The target is an acyl carrier protein from Kitasatospora.

Target sequence: MTDIASEQIPDVISQLVNLIAPTKKDRIGPDTKLVSELGYHSLAMVQMGLTLEDVFEFDGLPQERASALETVQEITDLVRELLDEGEGVLPTVDHLQSIVVPLGGDWPPAS

Starting binder sequence: SKSIVEQAKERLDETLRRLESLGLTEVAEDFKKELDKILEQYKKMPPKIYEEKKERLLERALTFMRQFIERQLQQ

In silico complex, binder last:
């Protein structure tokens, strides 16, 4: 039983972003754009916000903030900011798996 | 009395009708289509977990759409 380390947050975010994305990509980097490259529409943004709340146990991630994010790095930065402020927690591996598997993924992801 | 899920379904129907009455039928159709697609993914979860995620998804999606409609009416 292990917890996700803070250094793994970028990898967790990249996987979640791609699992939710209407357009899947083999490679997602910090500059990857949610709308123009991954096909995110408004409801995908809603799902992303709810997924972040579930994974990191945030108490009410503002939907407006989630909808305003443009890149993968911006999501990572938001999550880090909230965790630094004492919002939410880093998930256990089992908790992350419970969210990722129904979306069609696995943690850690196959390369 | 009505469950939270039944109340959310009624709000969904009302929201779709409002979009259509504003001439935004394609927006309504796309919203419903994408919502159903996410719900199909959630159905693979245990029933109690599925119901919880369905409630949260519907609430947030309908809140977003209500705000979208309000912005359309202000223009």
């Amino acid at each position: 039983m292990t917890d996700i380390a803070s250094e793994q947050i970028p990898d967790v975010i990249s996987q979640l972003v791609n699992l939710i994305a209407p357009t899947k990509k083999d490679r997602i980097g910090p500059d990857t754009k949610l709308v123009s490259e991954l096909g995110y529409h408004s409801l995908a943004m809603v799902q992303m916000g709810l997924t972040l709340e579930d994974v990191f146990e945030f108490d009410g991630l503002p939907q407006e903030r989630a909808s305003a994010l443009e890149t993968v790095q911006e999501i990572t930065d938001l999550v880090r900011e909230l965790l630094d402020e004492g919002e939410g927690v880093l998930p256990t591996v089992d908790h992350l798996q419970s969210i990722v598997v129904p979306l069609g993924g696995d943690w850690p992801p196959a390369s | 009395s009505k469950s939270i899920v039944e109340q959310a379904k009624e709000r969904l129907d009302e929201t779709l009708r409002r979009l259509e009455s504003l001439g935004l039928t394609e927006v309504a159709e796309d919203f419903k289509k994408e919502l159903d697609k996410i719900l199909e993914q959630y159905k693979k979860m245990p029933p109690k977990i599925y119901e919880e995620k369905k409630e949260r998804l519907l609430e947030r999606a309908l809140t977003f759409m209500r705000q979208f409609i309000e912005r359309q009416l202000q223009q």

All structures here, and all verdicts on whether a mutation strengthens, weakens or preserves binding, are computed rather than measured.

## Mutant 1

How does the binder fare with valine in place of Leu35, glutamine in place of Arg56 and methionine in place of Ala61?

Prediction: Predicted affinity falls, and no reliable binding geometry emerges. In the starting design, Leu35 rests against target Leu43, while Arg56 lies on target Leu50 and forms salt bridges with target Glu53 and Asp54. Glutamine lacks that charge, and methionine may crowd the space by target Leu43 and Val46. The starting design remains the template, the best design so far, from which the next mutant is made.

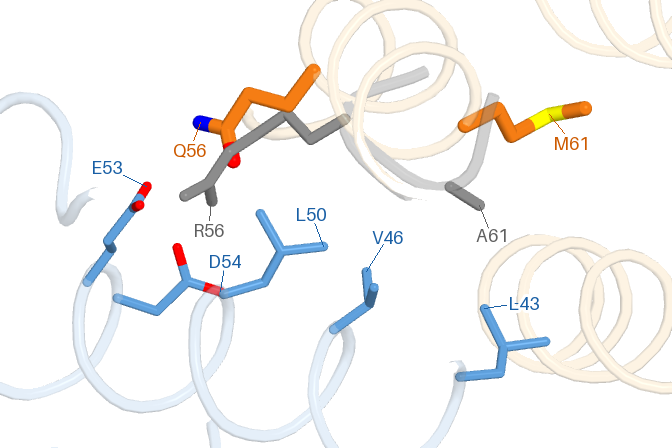
Glutamine in place of Arg56 and methionine in place of Ala61 on the template's pose, with old side chains gray, new ones orange, and target Leu43, Val46, Leu50, Glu53 and Asp54 blue. In every panel, a dashed line is a polar contact in that particular model; the text goes by what most predictions agree on, which may be fewer bonds.

## Mutant 2

What does leucine in place of Lys53, in the binder's third helix, do?

Prediction: Predicted affinity rises, and this mutant becomes the template. Lys53 forms a salt bridge with target Asp54, whereas leucine sits against target Leu50. Covering that nonpolar side chain seems worth more than the ion pair. Elsewhere, binder Arg56 loses its bridge to target Asp54, while binder Met45 gains contact with target Ile99 and Leu103, and binder Pro46 with target Ser98.

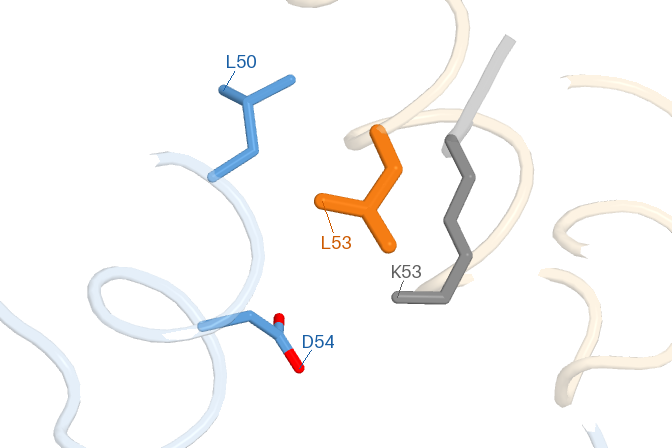
Leucine in place of Lys53, beside target Leu50 and Asp54.

## Mutant 3

What if the binder has glutamate in place of Tyr42, aspartate in place of Leu53 and lysine in place of Arg56?

Prediction: Predicted affinity falls sharply, leaving no dependable model of the complex. Leu53 and Arg56 both cover target Leu50 in the template, and Tyr42 grazes it. New carboxylates probably suit neither this nonpolar spot nor the acidic target residues beside it.

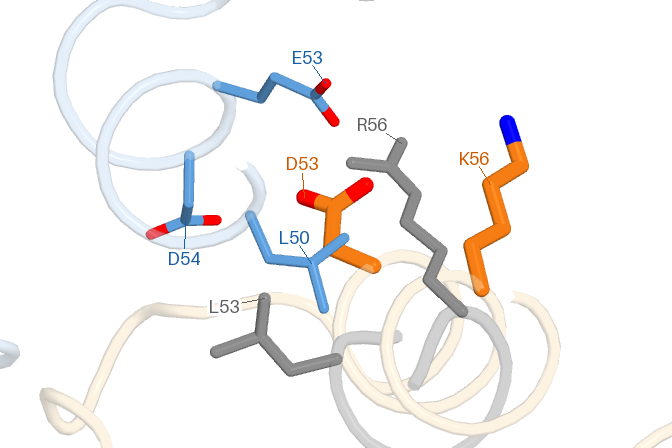
Lysine in place of Arg56 and aspartate in place of Leu53, overlaid on the template's pose by target Leu50, Glu53 and Asp54.

## Mutant 4

How does the binder respond to glutamate in place of Asp30, tyrosine in place of Met45 and phenylalanine in place of Leu57?

Prediction: Its predicted affinity rises, and all three mutations carry forward. From a binder loop, Tyr45 keeps methionine's contact with target Ile99 and Pro102 and adds a hydrogen bond to the Ile99 backbone. Leu57 meets only target Leu50, but Phe57 also reaches target Leu43 and Val46, plausibly filling this hydrophobic patch better. Either could explain the gain, while position 30 has no lasting contact. Binder Arg56 also regains its bridge to target Asp54, as binder Leu53 slips off target Leu50.

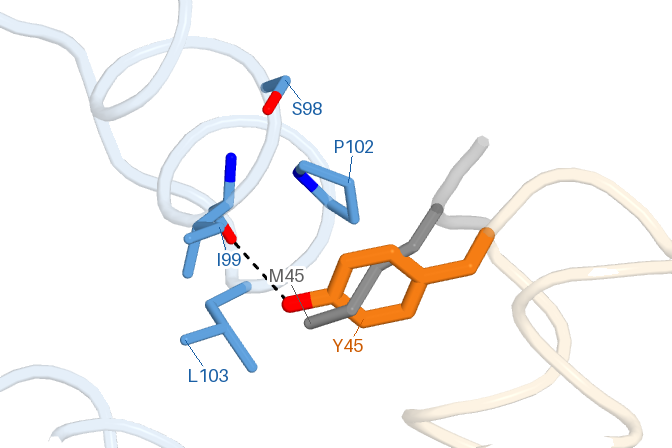
Tyrosine in place of Met45, with target Ser98, Ile99, Pro102 and Leu103.

## Mutant 5

What follows from giving the binder asparagine in place of Phe31, glycine in place of Arg56 and phenylalanine in place of Gln67?

Prediction: There is a large fall in predicted affinity, and the binder's placement becomes uncertain. Asparagine is a small, polar substitute for the ring lying on target Leu43. Glycine removes the salt bridges of Arg56 and may loosen the third helix. Gln67 has hardly any contact to lose.

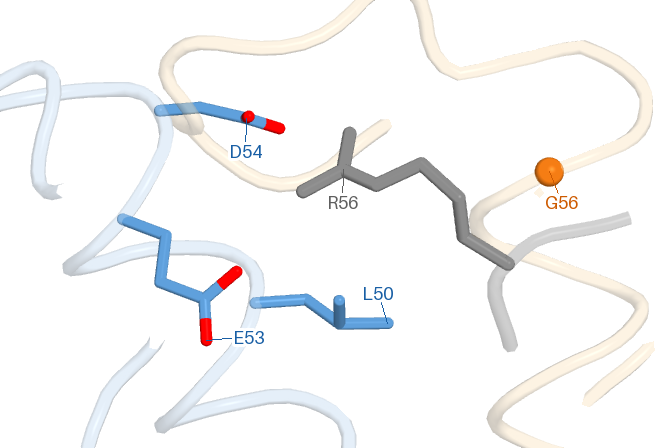
Glycine in place of Arg56, set on the template's pose near target Leu50, Glu53 and Asp54.

## Mutant 6

What about a binder with asparagine in place of Ile38, leucine in place of Arg56 and asparagine in place of Phe57?

Prediction: Predicted affinity falls steeply, with no trustworthy bound structure. Ile38 ordinarily contacts target Leu43 and Gln47, and Phe57 spans target Leu43, Val46 and Leu50. Asparagines likely match this largely nonpolar surface poorly, and leucine cannot pair with the target's acids as Arg56 does.

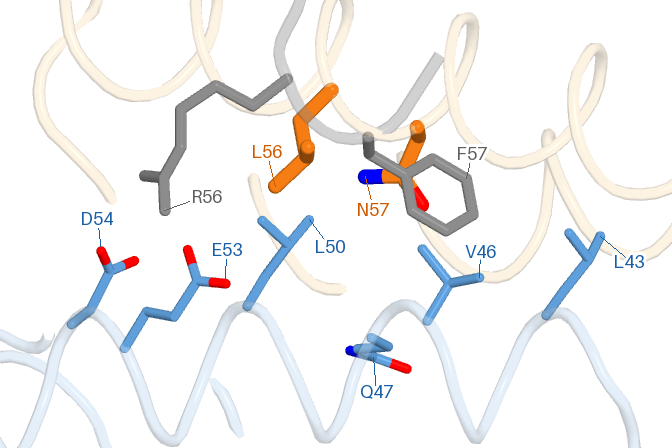
Leucine in place of Arg56 and asparagine in place of Phe57, on the template's pose with target Leu43, Val46, Leu50, Glu53 and Asp54.

## Mutant 7

How do valine in place of Leu35 and tyrosine in place of both Arg56 and Arg60 affect the binder?

Prediction: Together they make predicted affinity fall a long way, and the complex cannot be modelled with confidence. Both arginines lie across target Leu50 and pair with target Glu53. Tyrosine offers bulk without charge, so the lost salt bridges are a likely cause. Leu35 only brushes target Leu43 in this template.

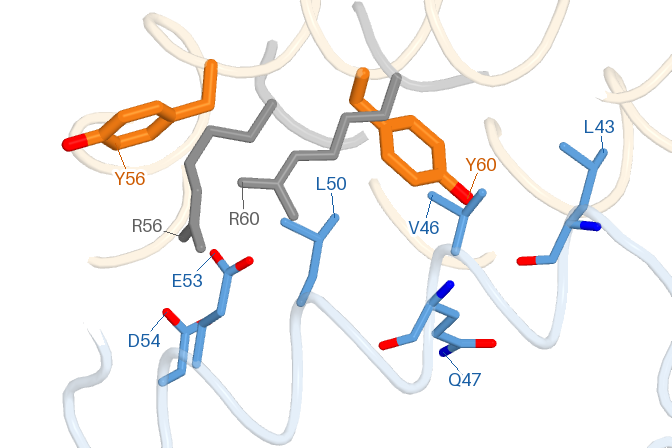
Tyrosine in place of Arg56 and Arg60, superimposed on the template's pose near target Val46, Leu50, Glu53 and Asp54.

## Mutant 8

What happens with arginine in place of Glu34, valine in place of Ile49 and leucine in place of Met65 in the binder?

Prediction: Predicted affinity rises, making this the new template. On the second helix, Glu34 touches and hydrogen-bonds to target His41; arginine keeps the contact without the bond. Binder positions 49 and 65 have no persistent contact with the target before or after, so the contacts do not explain the gain.

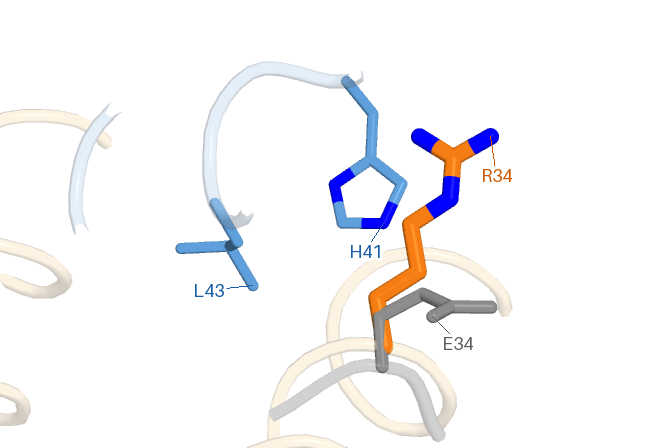
Arginine in place of Glu34, next to target His41 and Leu43.

## Mutant 9

Where do tyrosine in place of Phe31, glycine in place of Gln41 and glutamine in place of Phe64 leave the binder?

Prediction: Predicted affinity falls heavily, and no clear binding mode remains. In the template, Phe31 meets target Leu43, Phe64 meets target Ser42, and Gln41 hydrogen-bonds to target Gln47. Glycine cannot make that side-chain bond, and the other mutations add polarity to packing positions. Any of them could contribute.

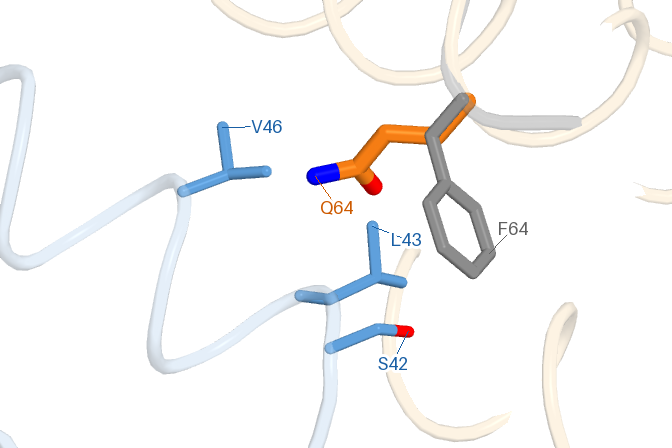
Glutamine in place of Phe64, drawn on the template's pose with target Ser42, Leu43 and Val46.

## Mutant 10

What if the binder carries lysine in place of Arg34, methionine in place of Leu53 and glutamate in place of Ala61?

Prediction: A steep fall in predicted affinity follows, without a credible docked arrangement. Arg34 leans on target His41 and Leu53 skims target Asp54, and their replacements are chemically mild. Glutamate is more suspect, as it puts a charge where little Ala61 just reaches target Leu43, but it is not tested alone.

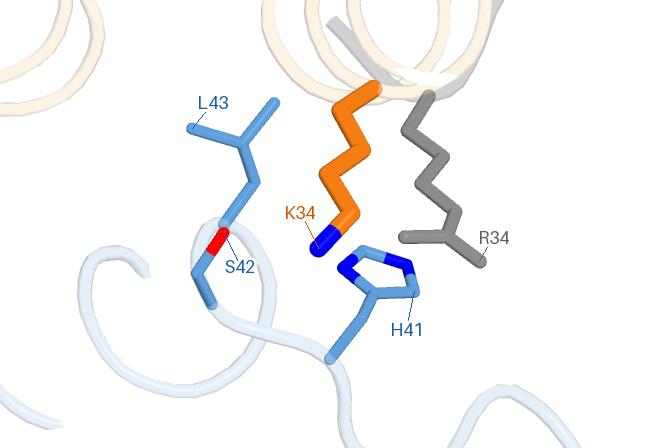
Lysine in place of Arg34, placed on the template's pose by target His41, Ser42 and Leu43.

## Mutant 11

How does the binder do with lysine in place of Arg11, phenylalanine in place of Tyr42 and valine in place of Phe64?

Prediction: Predicted affinity rises, and the template takes on all three mutations. Phe42 keeps tyrosine's contact with target Gln47. Val64 only grazes target Ser42 and Val46, where Phe64 lies against the serine, and position 11 has no steady partner. Binder Leu35 and Leu53 now settle onto target Leu43 and Leu50, respectively, so the trimmed side chains may let the helices seat better.

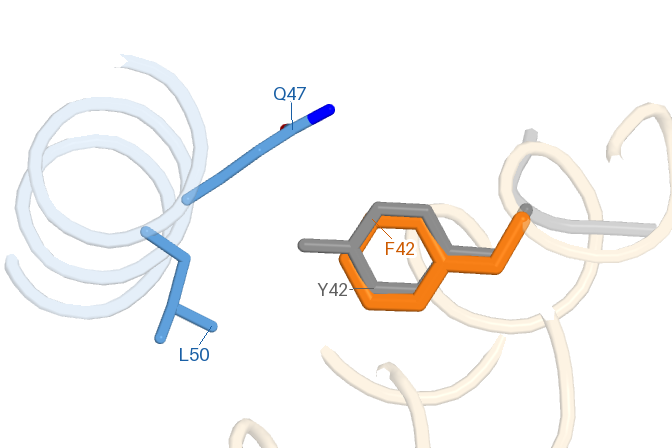
Phenylalanine in place of Tyr42, with target Gln47 and Leu50.

## Mutant 12

What comes of lysine in place of Phe31, glutamine in place of Arg34 and glycine in place of Ala61 in the binder?

Prediction: Predicted affinity falls. Lys31 hydrogen-bonds to target Ser42 but gives up the ring's contact with target Leu43, apparently a poor trade. Gln34 still touches target His41. Gly61, like alanine, makes only glancing contact, though it may weaken its helix.

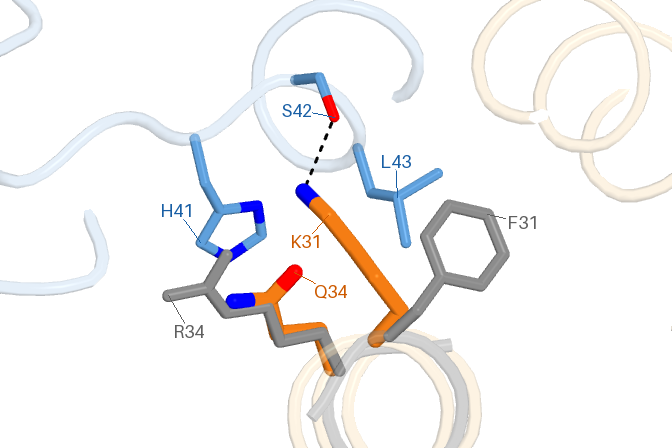
Glutamine in place of Arg34 and lysine in place of Phe31, near target His41, Ser42 and Leu43.

## Mutant 13

What is the effect of alanine in place of Leu35, in the binder's second helix?

Prediction: Predicted affinity holds roughly steady, and the template keeps Leu35. Alanine scarcely reaches target Leu43, which leucine contacts, and binder Leu53 comes away from target Leu50. A large side chain seems dispensable here, perhaps because binder Phe31, Ile38 and Phe57 also cover target Leu43.

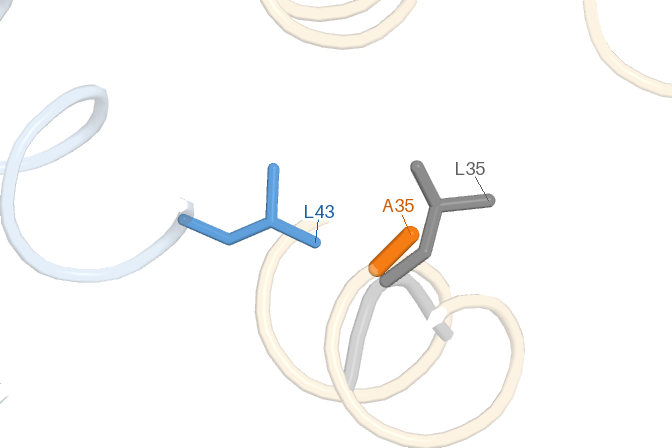
Alanine in place of Leu35, beside target Leu43.

## Mutant 14

How does a binder with tyrosine in place of Phe31 and glutamine in place of both Phe42 and Leu53 compare?

Prediction: Its predicted affinity falls far below the template's, and its position on the target is unresolved. Phe31, Phe42 and Leu53 rest on target Leu43, Gln47 and Leu50, respectively. Each replacement adds a polar group that is probably costly to bury, though their effects cannot be separated.

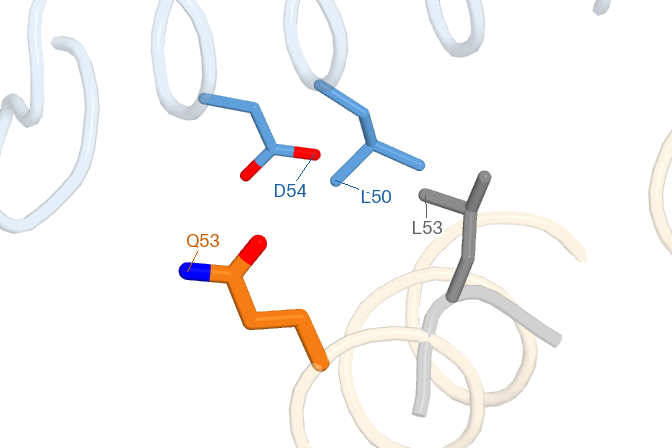
Glutamine in place of Leu53, overlaid on the template's pose with target Leu50 and Asp54.

## Mutant 15

What does glutamate in place of Leu73, near the binder's C-terminus, do?

Prediction: Predicted affinity is essentially unchanged, and the mutation is not kept. Neither side chain consistently touches the target, which probably explains why a charge is tolerated. Binder Tyr45 loses its packing against target Ile99 at no evident cost.

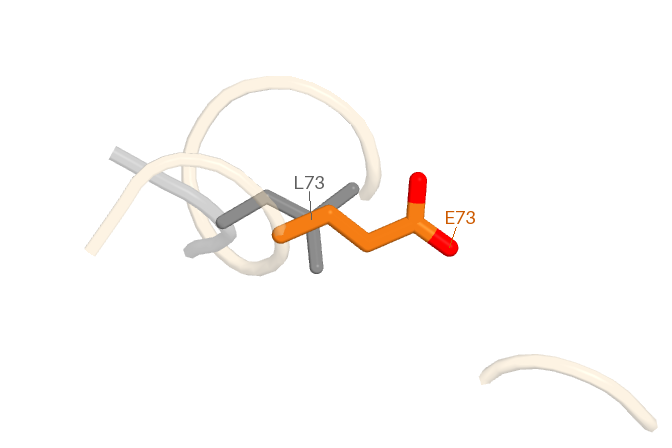
Glutamate in place of Leu73, with no target residue near enough to draw.

## Mutant 16

What results when the binder has asparagine in place of Leu53, tyrosine in place of Arg56 and valine in place of Phe57?

Prediction: Predicted affinity falls greatly, and no convincing complex forms in the model. All three original residues contact target Leu50. The mutations likely uncover part of that hydrophobic patch while removing the salt bridges from binder position 56 to target Glu53 and Asp54.

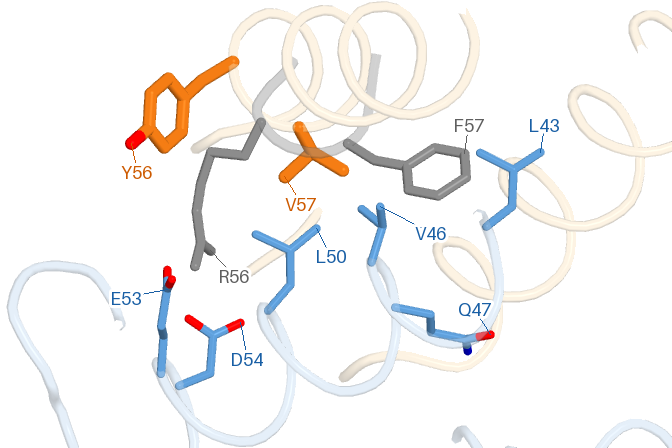
Tyrosine in place of Arg56 and valine in place of Phe57, on the template's pose by target Leu43, Val46, Leu50, Glu53 and Asp54.

## Mutant 17

How does the binder respond to tyrosine in place of Phe42, asparagine in place of Lys44 and lysine in place of Arg60?

Prediction: Predicted affinity stays about level, so the template stands. Tyr42 retains contact with target Gln47. Asn44 touches target Pro102, as lysine does, and adds a hydrogen bond to its backbone. Lys60 still lies on target Val46 and Leu50 but lacks arginine's bridge to target Glu53, and binder Leu53 leaves target Leu50. These changes may cancel out, or each may be small.

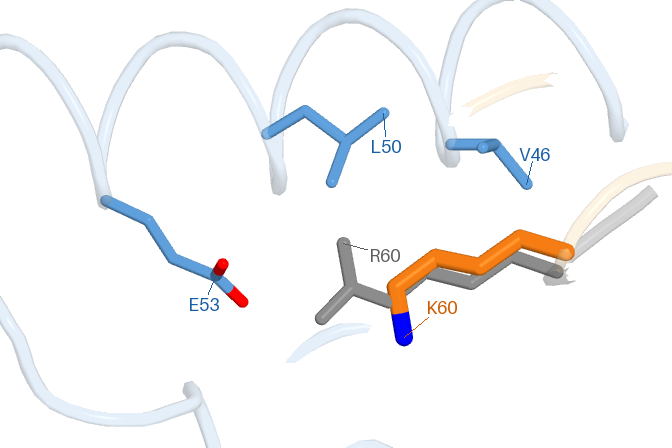
Lysine in place of Arg60, with target Val46, Leu50 and Glu53.

## The overall best design

Mutant 11, which inherits the mutations of mutants 2, 4 and 8, is the best design, with predicted affinity far above the start and a confidently modelled interface.

Its sequence: SKSIVEQAKEKLDETLRRLESLGLTEVAEEFKKRLDKILEQFKKYPPKVYEELKERFLERALTVLRQFIERQLQQ

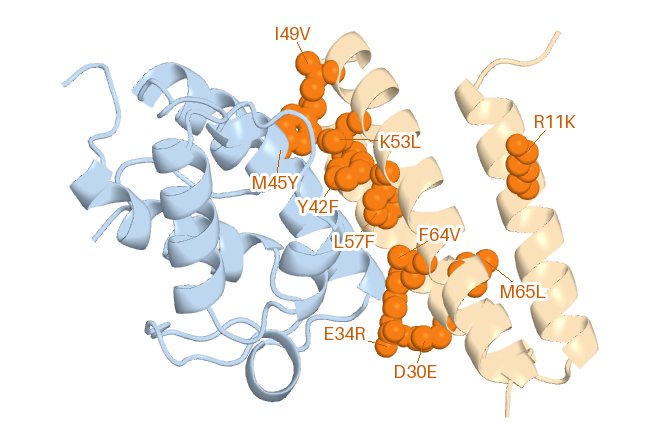
The whole final complex, with the target pale blue, the binder pale orange and side chains that differ from the start as orange spheres.

## What does this target want from a binder?

The predictions favor nonpolar cover for target Leu43, Val46 and Leu50, supplied by binder Phe31 and Ile38 on the second helix and Leu53 and Phe57 on the third. Leucine over lysine at position 53 is the only gain traced to a single mutation. Beside this patch, they favor long, positive side chains at binder positions 56 and 60, able to lie across target Leu50 and reach its acidic neighbors. Every mutant lacking Arg56 loses predicted affinity, though each has other mutations too; lysine at 60 is tolerated in one combination.

Around the rim, the favored design has Tyr45 hydrogen-bonding to the backbone of target Ile99, Gln41 and Phe42 meeting target Gln47, and Arg34 against target His41. Smaller nonpolar side chains can serve at binder positions 35 and 64, namely alanine and valine, respectively.

Judging from combined mutations, the predictions disfavor polar or charged replacements for the binder's nonpolar residues at 31, 38, 53 and 57, glutamate or glutamine at 42, larger side chains at 61, and loss of the positive charge facing target Glu53 and Asp54.